Substitutions in an antibody Fv directed at a FaeA/PapI family regulator

The target was the FaeA/PapI family transcriptional regulator from Enterobacter roggenkampii.

Target sequence: MEVLVLQPEKYKSNNTDIGKSEMHKRNIYEQLLNLCSPVIFPPPPYDLWVKTRDIADKCNISIYSARLYLLELESDGKIMCSHQIVNNSLRWYPKMQF

Starting Fv, numbered sequentially along each chain: VH: QVQLQQSGAELMKPGASVKISCKSTGYSFTRQFMEWIKQRPGHGLEWIGEIFAGSGFTNYNEKFKGKATFTADTSSNTAYMQLSSLTFEDSAVYYCARVDLSYDEPGLEYWGQGTSVTVSS VL: DIVMTQSPSSLSASLGGRVTITCKASQDIHKVLGWYQHRPGKGPRLLIHYASSLQPGIPSRFSGGGSGRDYSFNISNLEPEDIATYYCLQEELPSTFGGGTKLEIK

Co-folded model of the target and the binder:
């Protein structure tokens, strides 16, 4: 059985995007935790939160993909967004999990 | 294939508000940003901001905060920009645009046809 | 905000000639920059993404390059349809256009 490795950017399919989206979201979440270590609550001021570029570089993905997955993680209740530009970037921080 | 279809030209008076639409076809509306751009003769192109239709997340150029408001209707795949308190300086052609996600670091490949707004007494 | 300084603001060149347009960013933009053509009576058109990657269907006489803060755009073998205003756009947030370069062909 031949296995095709598909890159999301080369194959415009919603089904393909969903599968790879979950893999990217998990990796992004883990890297956010690492970049924020130690995670504290209440969170620090926004200028100490993680930049989108830091996530993109750490995960070796485009800044557009990083923004998409980070917004999905926020929608999933996993992380928080500054919802404003702080020193030329949106800022990200983990949300408290029980 | 992505197509962006904007609403028609608007002739407006100062102080009024106008709402421009941008209907998207071709693939998923909710998993991508819609960008808004202003083209005023003699002043070049300006990025107004963006909306992520799936969550309603918006991000505005500071210059346009309080002037522009983005919304989206996912049931009709339509993004909207409202311009408030119109002045002569708001007379321009306004574009919606999107990236092509088939590229790692894409540019704005898809553009609407433009909506002309003219503000005059 | 990231300021994009585009030079020159206007330019006149001969058919078959070559022109160079530059954009300098106020900080590193990691090649997240596109070049756009805006012809009279038409909407903007993307020519180059990621500083140097030519869009499908765009003639190879268009090219781009650079990194960090310093970017360039070239048109060789100028043709009449190249009469337009050209813009760079950086797409780290918030996105900002360069001031534009109006190209005339004499």
């Amino acid at each position: 059985m031949e296995v095709l490795v598909l890159q999301p950017e080369k194959y415009k399919s919603n089904n393909t995007d969903i599968g790879k989206s979950e893999m990217h979201k998990r990796n992004i979440y883990e890297q956010l935790l690492n970049l924020c270590s130690p995670v504290i609550f209440p969170p620090p001021p926004y200028d100490l939160w993680v930049k989108t570029r830091d996530i993109a570089d750490k995960c070796n993905i485009s800044i557009y993909s990083a923004r998409l997955y980070l917004l999905e993680l926020e929608s999933d209740g996993k992380i928080m967004c500054s919802h404003q530009i702080v020193n030329n970037s949106l800022r990200w921080y983990p949300k408290m999990q029980f | 294939q992505v197509q962006l279809q904007q609403s028609g030209a608007e002739l407006m008076k100062p102080g009024a508000s106008v709402k421009i639409s941008c209907k998207s076809t071709g693939y998923s509306f909710t998993r991508q940003f819609m960008e808004w751009i202003k083209q005023r003769p003699g002043h070049g192109l300006e990025w107004i901001g963006e909306i992520f239709a799936g969550s309603g997340f918006t991000n505005y150029n500071e210059k346009f905060k309080g002037k522009a408001t983005f919304t989206a209707d996912t049931s009709s795949n339509t993004a909207y920009m409202q311009l408030s308190s119109l002045t002569f300086e708001d007379s321009a052609v306004y574009y919606c645009a999107r990236v092509d996600l088939s590229y790692d670091e894409p540019g704005l490949e898809y553009w609407g046809q433009g909506t002309s707004v003219t503000v005059s007494s | 905000d990231i300021v994009m300084t585009q030079s020159p603001s206007s330019l006149s060149a001969s058919l078959g000639g070559r022109v160079t347009i530059t954009c300098k960013a106020s900080q590193d933009i990691h090649k997240v920059l596109g070049w756009y053509q805006h012809r009279p009576g038409k909407g903007p058109r993307l020519l180059i993404h990621y500083a140097s990657s030519l869009q499908p269907g765009i003639p190879s006489r268009f090219s781009g390059g650079g990194s960090g803060r310093d970017y360039s755009f070239n048109i060789s073998n100028l043709e009449p349809e190249d009469i337009a205003t050209y813009y760079c756009l950086q797409e780290e947030l918030p996105s900002t256009f360069g001031g534009g370069t109006k190209l005339e062909i004499k």

All structures and binding outcomes described here were predicted by computation, and none came from an assay.

The first mutant carried F to L at heavy-chain position 52, in CDR-H2, where the phenylalanine had rested against target L68 and L71. Introducing this substitution was predicted to raise binding, and it was kept. The leucine met the same two residues, but the Fv shifted: light-chain I2 and the backbone of light-chain L93 gained contacts with target N88, while heavy-chain D104 lost a hydrogen bond to target S62. A smaller hydrophobic side chain may have let the Fv settle more comfortably.

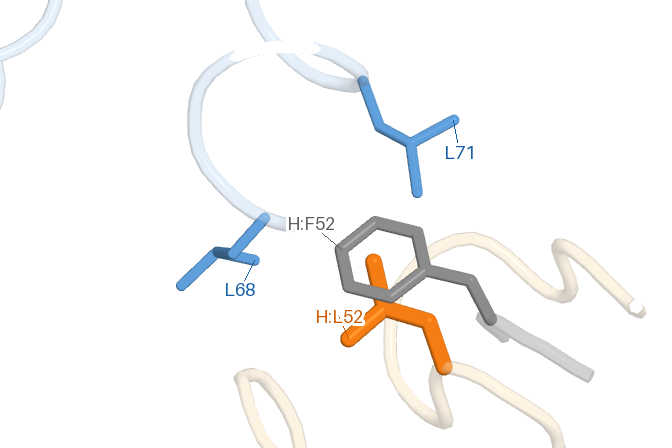
F to L at heavy-chain position 52 beside target L68 and L71, with the old side chain gray, the new one orange and target residues blue. Throughout, dashed lines are the polar contacts of just the one model drawn; some don't hold up in repeat predictions, and the text doesn't count them.

The next mutant had L to I at light-chain position 93, in CDR-L3. The leucine had contacted target R67, I85 and L90, and its backbone had hydrogen-bonded to target N88. The substitution weakened predicted binding and was dropped. Isoleucine retained only the R67 contact, suggesting that branching next to the backbone fitted poorly here.

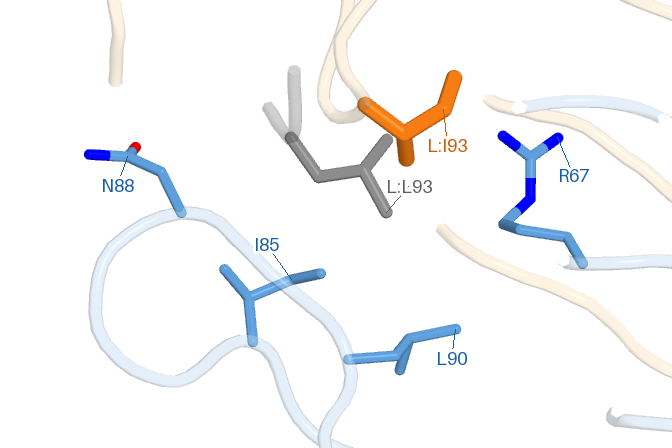
L to I at light-chain position 93, with target R67, I85, N88 and L90.

L to G at heavy-chain position 52 removed the side chain lying against target L68 and L71. Incorporating it was predicted to reduce affinity sharply, so leucine stayed. No reliable binding arrangement emerged. The two target leucines probably needed a hydrophobic partner, which glycine could not supply.

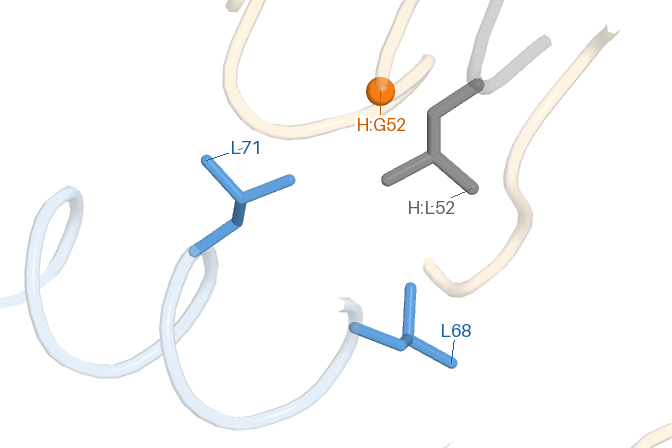
L to G at heavy-chain position 52, with target L68 and L71.

In the same loop, F to R at heavy-chain position 57 replaced a ring that had covered target L71, H83 and L90. Introducing arginine was predicted to lower binding greatly, and it was discarded. The Fv could no longer be placed with confidence, plausibly because a flexible, charged side chain did not suit this largely nonpolar patch.

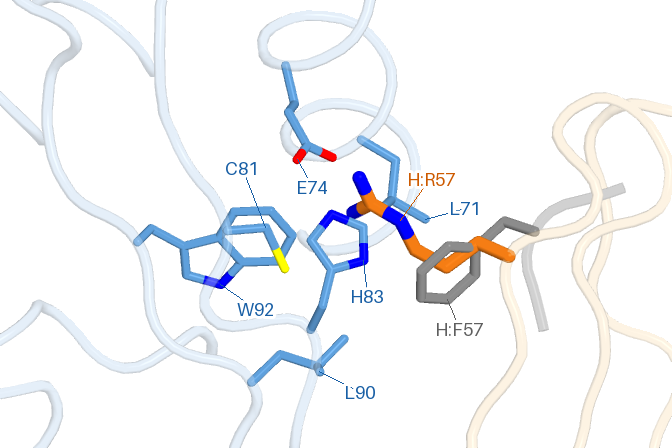
F to R at heavy-chain position 57, with the mutant laid onto the earlier pose near target L71, E74, C81, H83, L90 and W92.

Another mutant carried V to L at heavy-chain position 99, a CDR-H3 residue touching target Y64. This weakened modelled binding, and valine was retained. Leucine also touched Y64, so the contacts did not explain the loss, although space may have been limited.

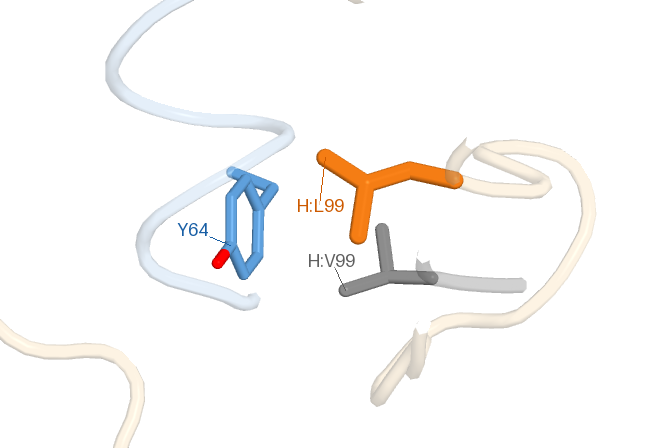
V to L at heavy-chain position 99, with target Y64.

F to Y at heavy-chain position 33, in CDR-H1, added a hydroxyl to a ring nestled among target Y64, R67, L68 and L71. Incorporating it was expected to reduce affinity severely, and it was not kept. The mutant yielded no dependable model of the complex. This site may have had neither room nor a hydrogen-bonding partner for a polar group.

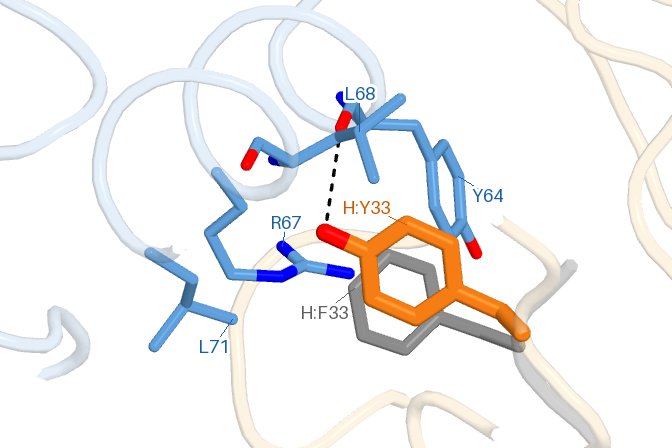
F to Y at heavy-chain position 33, with target Y64, R67, L68 and L71.

F to Q at heavy-chain position 33 exchanged the same ring for an amide. Introducing glutamine was predicted to lower binding, and phenylalanine again stayed. The Fv adopted a different pose, in which the glutamine touched target S62 and hydrogen-bonded to the backbone of target I63. Both substitutions at this position pointed to a preference for a nonpolar ring.

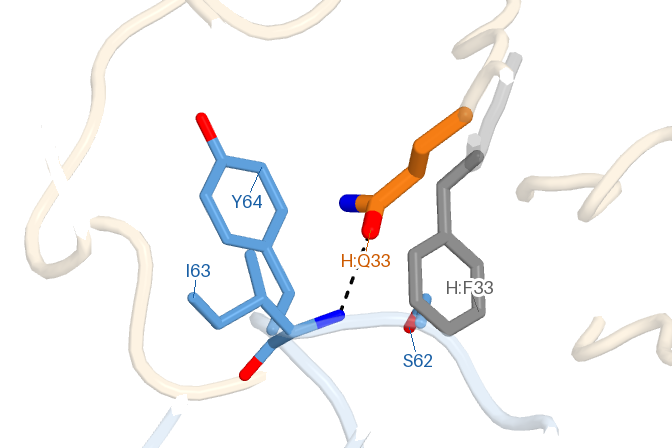
F to Q at heavy-chain position 33, with the old binder laid onto the new pose near target S62, I63 and Y64.

The following mutant had H to Y at light-chain position 30, in CDR-L1, where histidine had only grazed target R53. The substitution improved predicted binding and joined heavy-chain L52 in the best design so far. Tyrosine lay against R53, probably because its larger ring offered the arginine more surface.

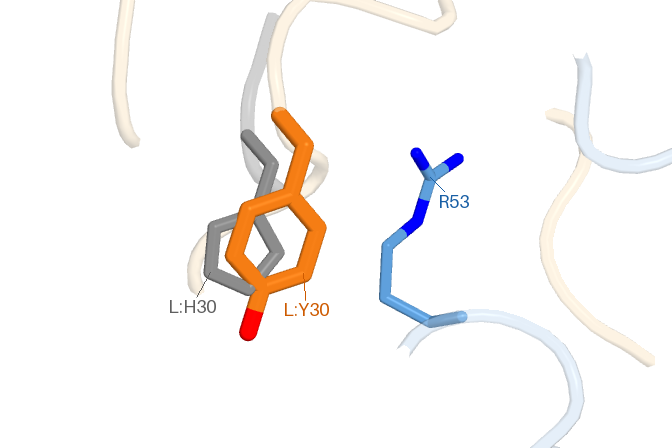
H to Y at light-chain position 30, with target R53.

P to G at heavy-chain position 106 altered a CDR-H3 residue seated against target S62 and Y64. Incorporating glycine reduced computed affinity, and it was set aside. Only faint contact with either residue remained. Heavy-chain D104 gained contacts with target I61 and S62, but heavy-chain F33 and E105 parted from target Y64 and S62, respectively. Proline probably provided both a contact surface and loop stiffness.

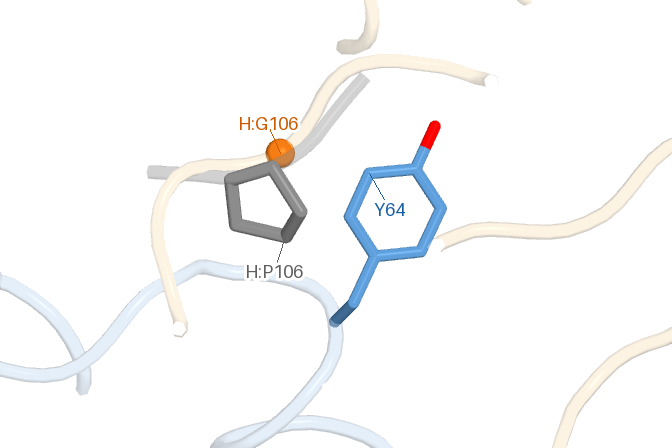
P to G at heavy-chain position 106, with the old binder laid onto the new pose near target Y64.

Further along CDR-H3, L to F at heavy-chain position 108 enlarged a residue in marginal contact with target Y64. It improved modelled binding and was carried forward. The phenylalanine's contact was also marginal, and heavy-chain L52 lost touch with target L71, so the contacts did not account for the gain.

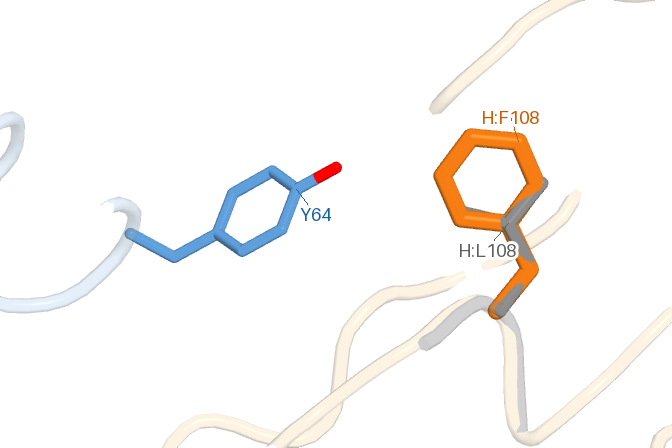
L to F at heavy-chain position 108, with the old binder laid onto the new pose near target Y64.

A to L at heavy-chain position 53 changed a CDR-H2 residue with no consistent target contact. Introducing it was predicted to leave binding about the same, and it was not adopted. The pose shifted and heavy-chain L52 regained target L71, but the new leucine found no stable partner, which may explain its neutrality.

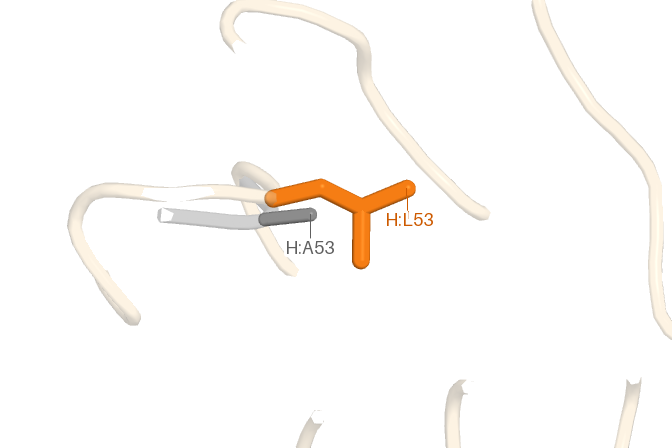
A to L at heavy-chain position 53, with no target residue near enough to be drawn.

The next mutant carried E to W at light-chain position 92, in CDR-L3, where glutamate had formed a salt bridge with target R53. This greatly weakened predicted binding and was rejected. Tryptophan still lay against R53, but apparently could not make up for the missing negative charge.

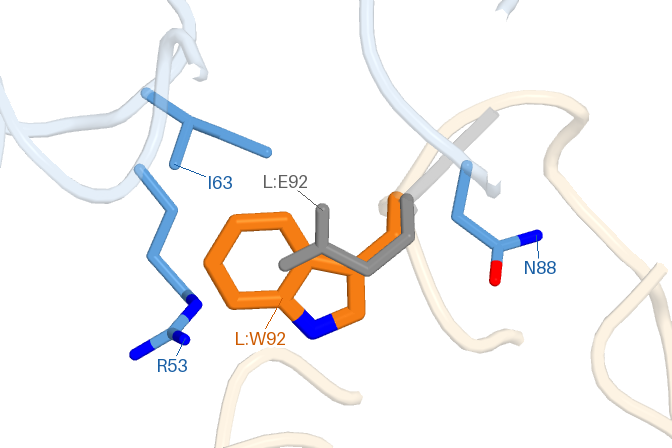
E to W at light-chain position 92, with target R53, I63 and N88.

One mutant combined A to L at heavy-chain position 53, N to T at heavy-chain position 59 and S to T at light-chain position 95. The asparagine had brushed target I85, while the other two had no lasting contact. Incorporating all three was predicted to boost affinity, giving a new best design so far. Heavy-chain T59 sat against target I85, light-chain T95 grazed target Y64, and heavy-chain L53 remained without a partner. Heavy-chain W47, L52 and F57 gained target I85, L71 and C81, respectively, while light-chain Q27 lost its hydrogen bond to target N88. Fuller nonpolar packing may have helped, but no single substitution could be credited.

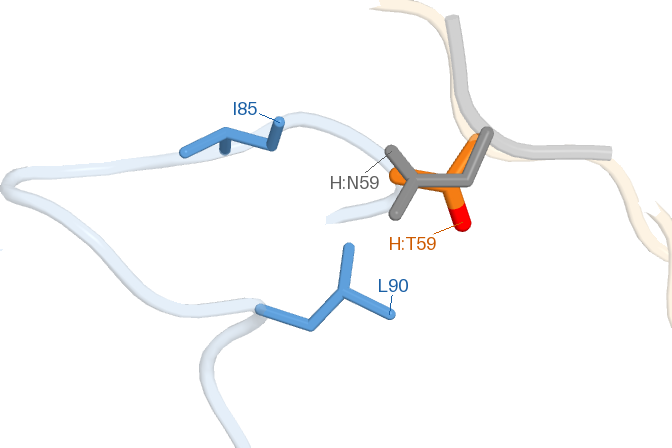
N to T at heavy-chain position 59, with target I85 and L90.

Y to W at light-chain position 30 enlarged the ring lying against target R53. Introducing tryptophan was expected to leave binding essentially intact, and tyrosine was kept. The R53 contact persisted, suggesting that tyrosine already provided enough aromatic surface.

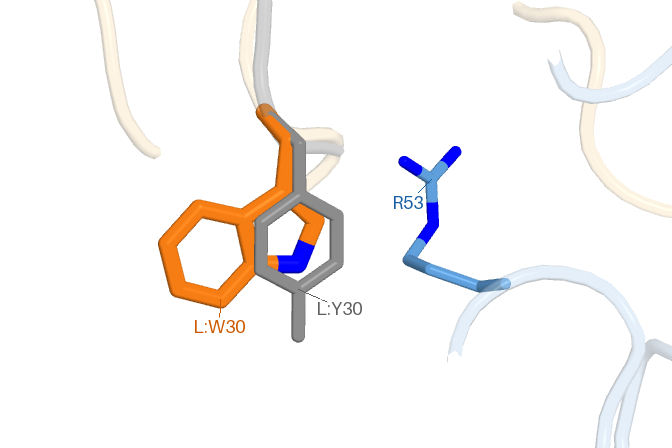
Y to W at light-chain position 30, with target R53.

D to N at heavy-chain position 104 neutralized a CDR-H3 residue that by then touched target Y11 and hydrogen-bonded to target S13. It had no appreciable effect on predicted binding and was not retained. Asparagine kept the Y11 contact and bonded to that residue's backbone instead of S13. Heavy-chain D100 gained a salt bridge with target K12, and the backbone of light-chain F62 a hydrogen bond to target Q7. These exchanges may have roughly cancelled out.

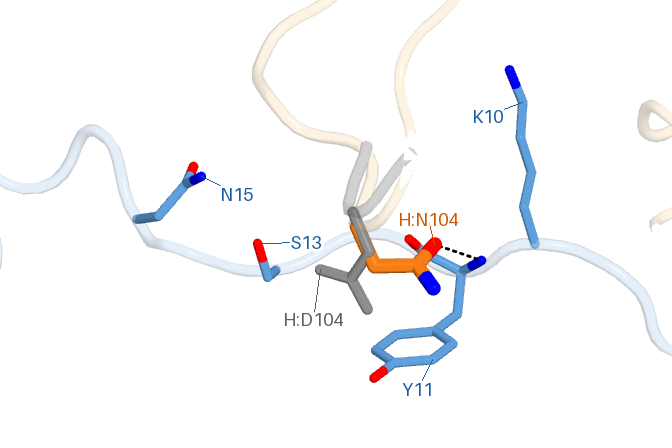
D to N at heavy-chain position 104, with target K10, Y11, S13 and N15.

Another mutant combined R to N at heavy-chain position 31, Y to L at heavy-chain position 103 and L to I at light-chain position 93. The arginine had formed a salt bridge with target E72, hydrogen-bonded to target T16 and S21, and touched target L68. The tyrosine had contacted target K10 and K12, and the leucine target R67, I85 and N88. Incorporating the set reduced modelled affinity, and it was dropped. Heavy-chain N31 only skimmed L68 and E72, heavy-chain L103 held no steady contact, and light-chain I93 kept only I85. Heavy-chain W47 and F57 also lost target I85 and C81, respectively. Each substitution could have contributed, although only the isoleucine had been tried alone, in an earlier design.

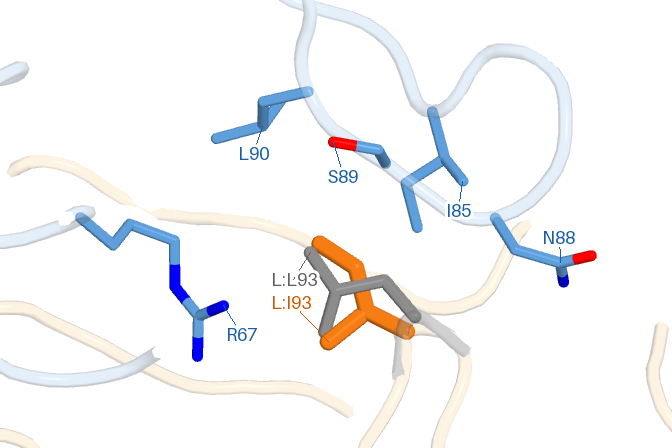
L to I at light-chain position 93, with target R67, I85, N88, S89 and L90.

A light-chain mutant carried S to L at position 53, E to N at position 92 and L to T at position 93. The serine had lightly touched target P8 and K10, the glutamate had paired with target R53, and the leucine had engaged target R67, I85 and N88. Together the substitutions greatly weakened predicted binding, and none was kept. Light-chain L53 rested on P8 and K10, N92 hydrogen-bonded to R53, and T93 hydrogen-bonded to R67 and touched I85. Contacts appeared elsewhere with target E9, N15 and Y64, while light-chain I2 left N88. Losing the salt bridge and the backbone bonds to N88 probably outweighed the gains, though the effects could not be separated.

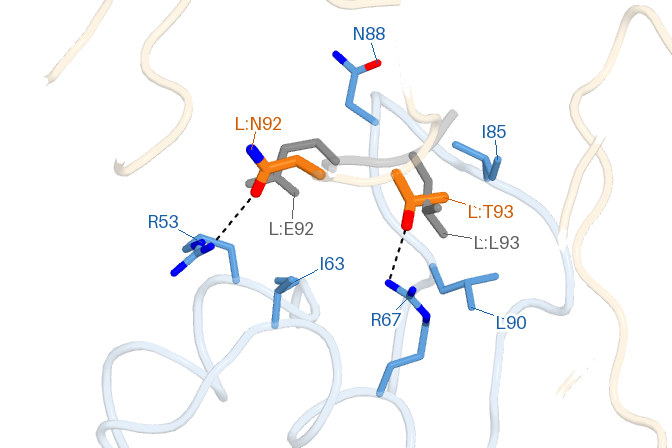
L to T at light-chain position 93 and E to N at light-chain position 92, with target R53, I63, R67, I85, N88 and L90.

E to D at heavy-chain position 105 shortened a CDR-H3 side chain touching target S62. Introducing aspartate was predicted to leave binding much as it was, and glutamate stayed. The aspartate made no consistent contact, while light-chain Q27 recovered its hydrogen bond to target N88. The S62 contact was perhaps minor, or its loss was offset.

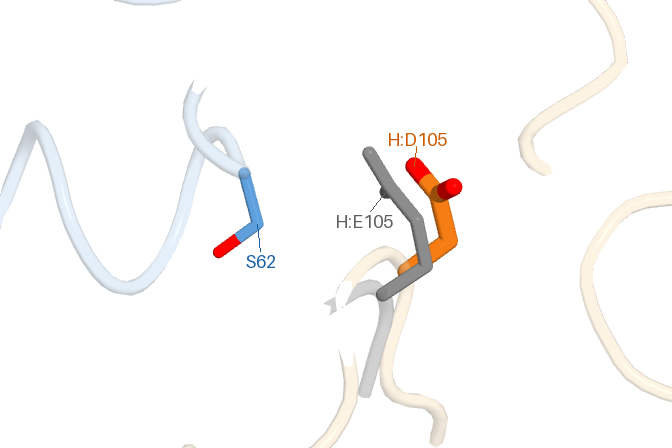
E to D at heavy-chain position 105, with target S62.

The best design overall therefore carried the heavy-chain substitutions F to L at position 52, A to L at 53, N to T at 59 and L to F at 108, with the light-chain substitutions H to Y at position 30 and S to T at 95. It was predicted to bind far better than the starting Fv, and its interface was modelled with confidence.

Final Fv: VH: QVQLQQSGAELMKPGASVKISCKSTGYSFTRQFMEWIKQRPGHGLEWIGEILLGSGFTTYNEKFKGKATFTADTSSNTAYMQLSSLTFEDSAVYYCARVDLSYDEPGFEYWGQGTSVTVSS VL: DIVMTQSPSSLSASLGGRVTITCKASQDIYKVLGWYQHRPGKGPRLLIHYASSLQPGIPSRFSGGGSGRDYSFNISNLEPEDIATYYCLQEELPTTFGGGTKLEIK

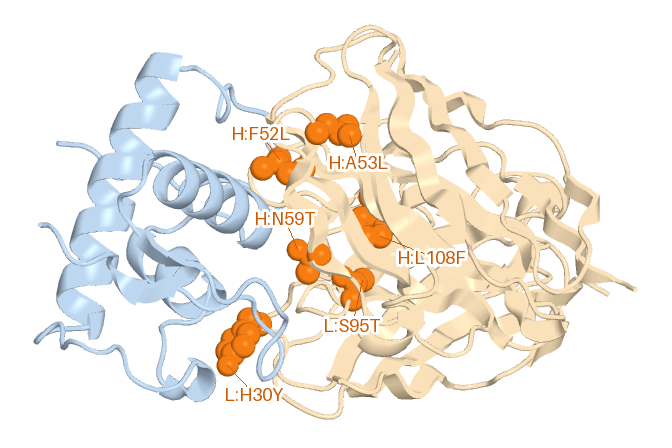
The whole final complex, with the target pale blue, the binder pale orange and side chains that differ from the start shown as orange spheres.

Taken together, the predictions favored closely fitted nonpolar side chains over target Y64, L68 and L71: phenylalanine at heavy-chain positions 33 and 57, leucine at 52, valine at 99 and proline at 106. They also favored phenylalanine at heavy-chain position 108, for reasons that remained unclear. Target R53 was best served by glutamate at light-chain position 92 and a large aromatic ring, tyrosine or tryptophan, at light-chain position 30. The target loop bearing I85 and N88 suited leucine at light-chain position 93, with heavy-chain T59 supported only as part of a combination. Salt bridges from heavy-chain R31, E50 and E109 to target E72, R67 and K10, respectively, added to the modelled interface, although none was tested alone. Heavy-chain positions 53, 104 and 105 tolerated the substitutions tried. The predictions argued against polar or charged groups at heavy-chain positions 33 and 57, glycine at 52 or 106, extra bulk at 99, loss of the charge at light-chain position 92, and branching next to the backbone at light-chain position 93.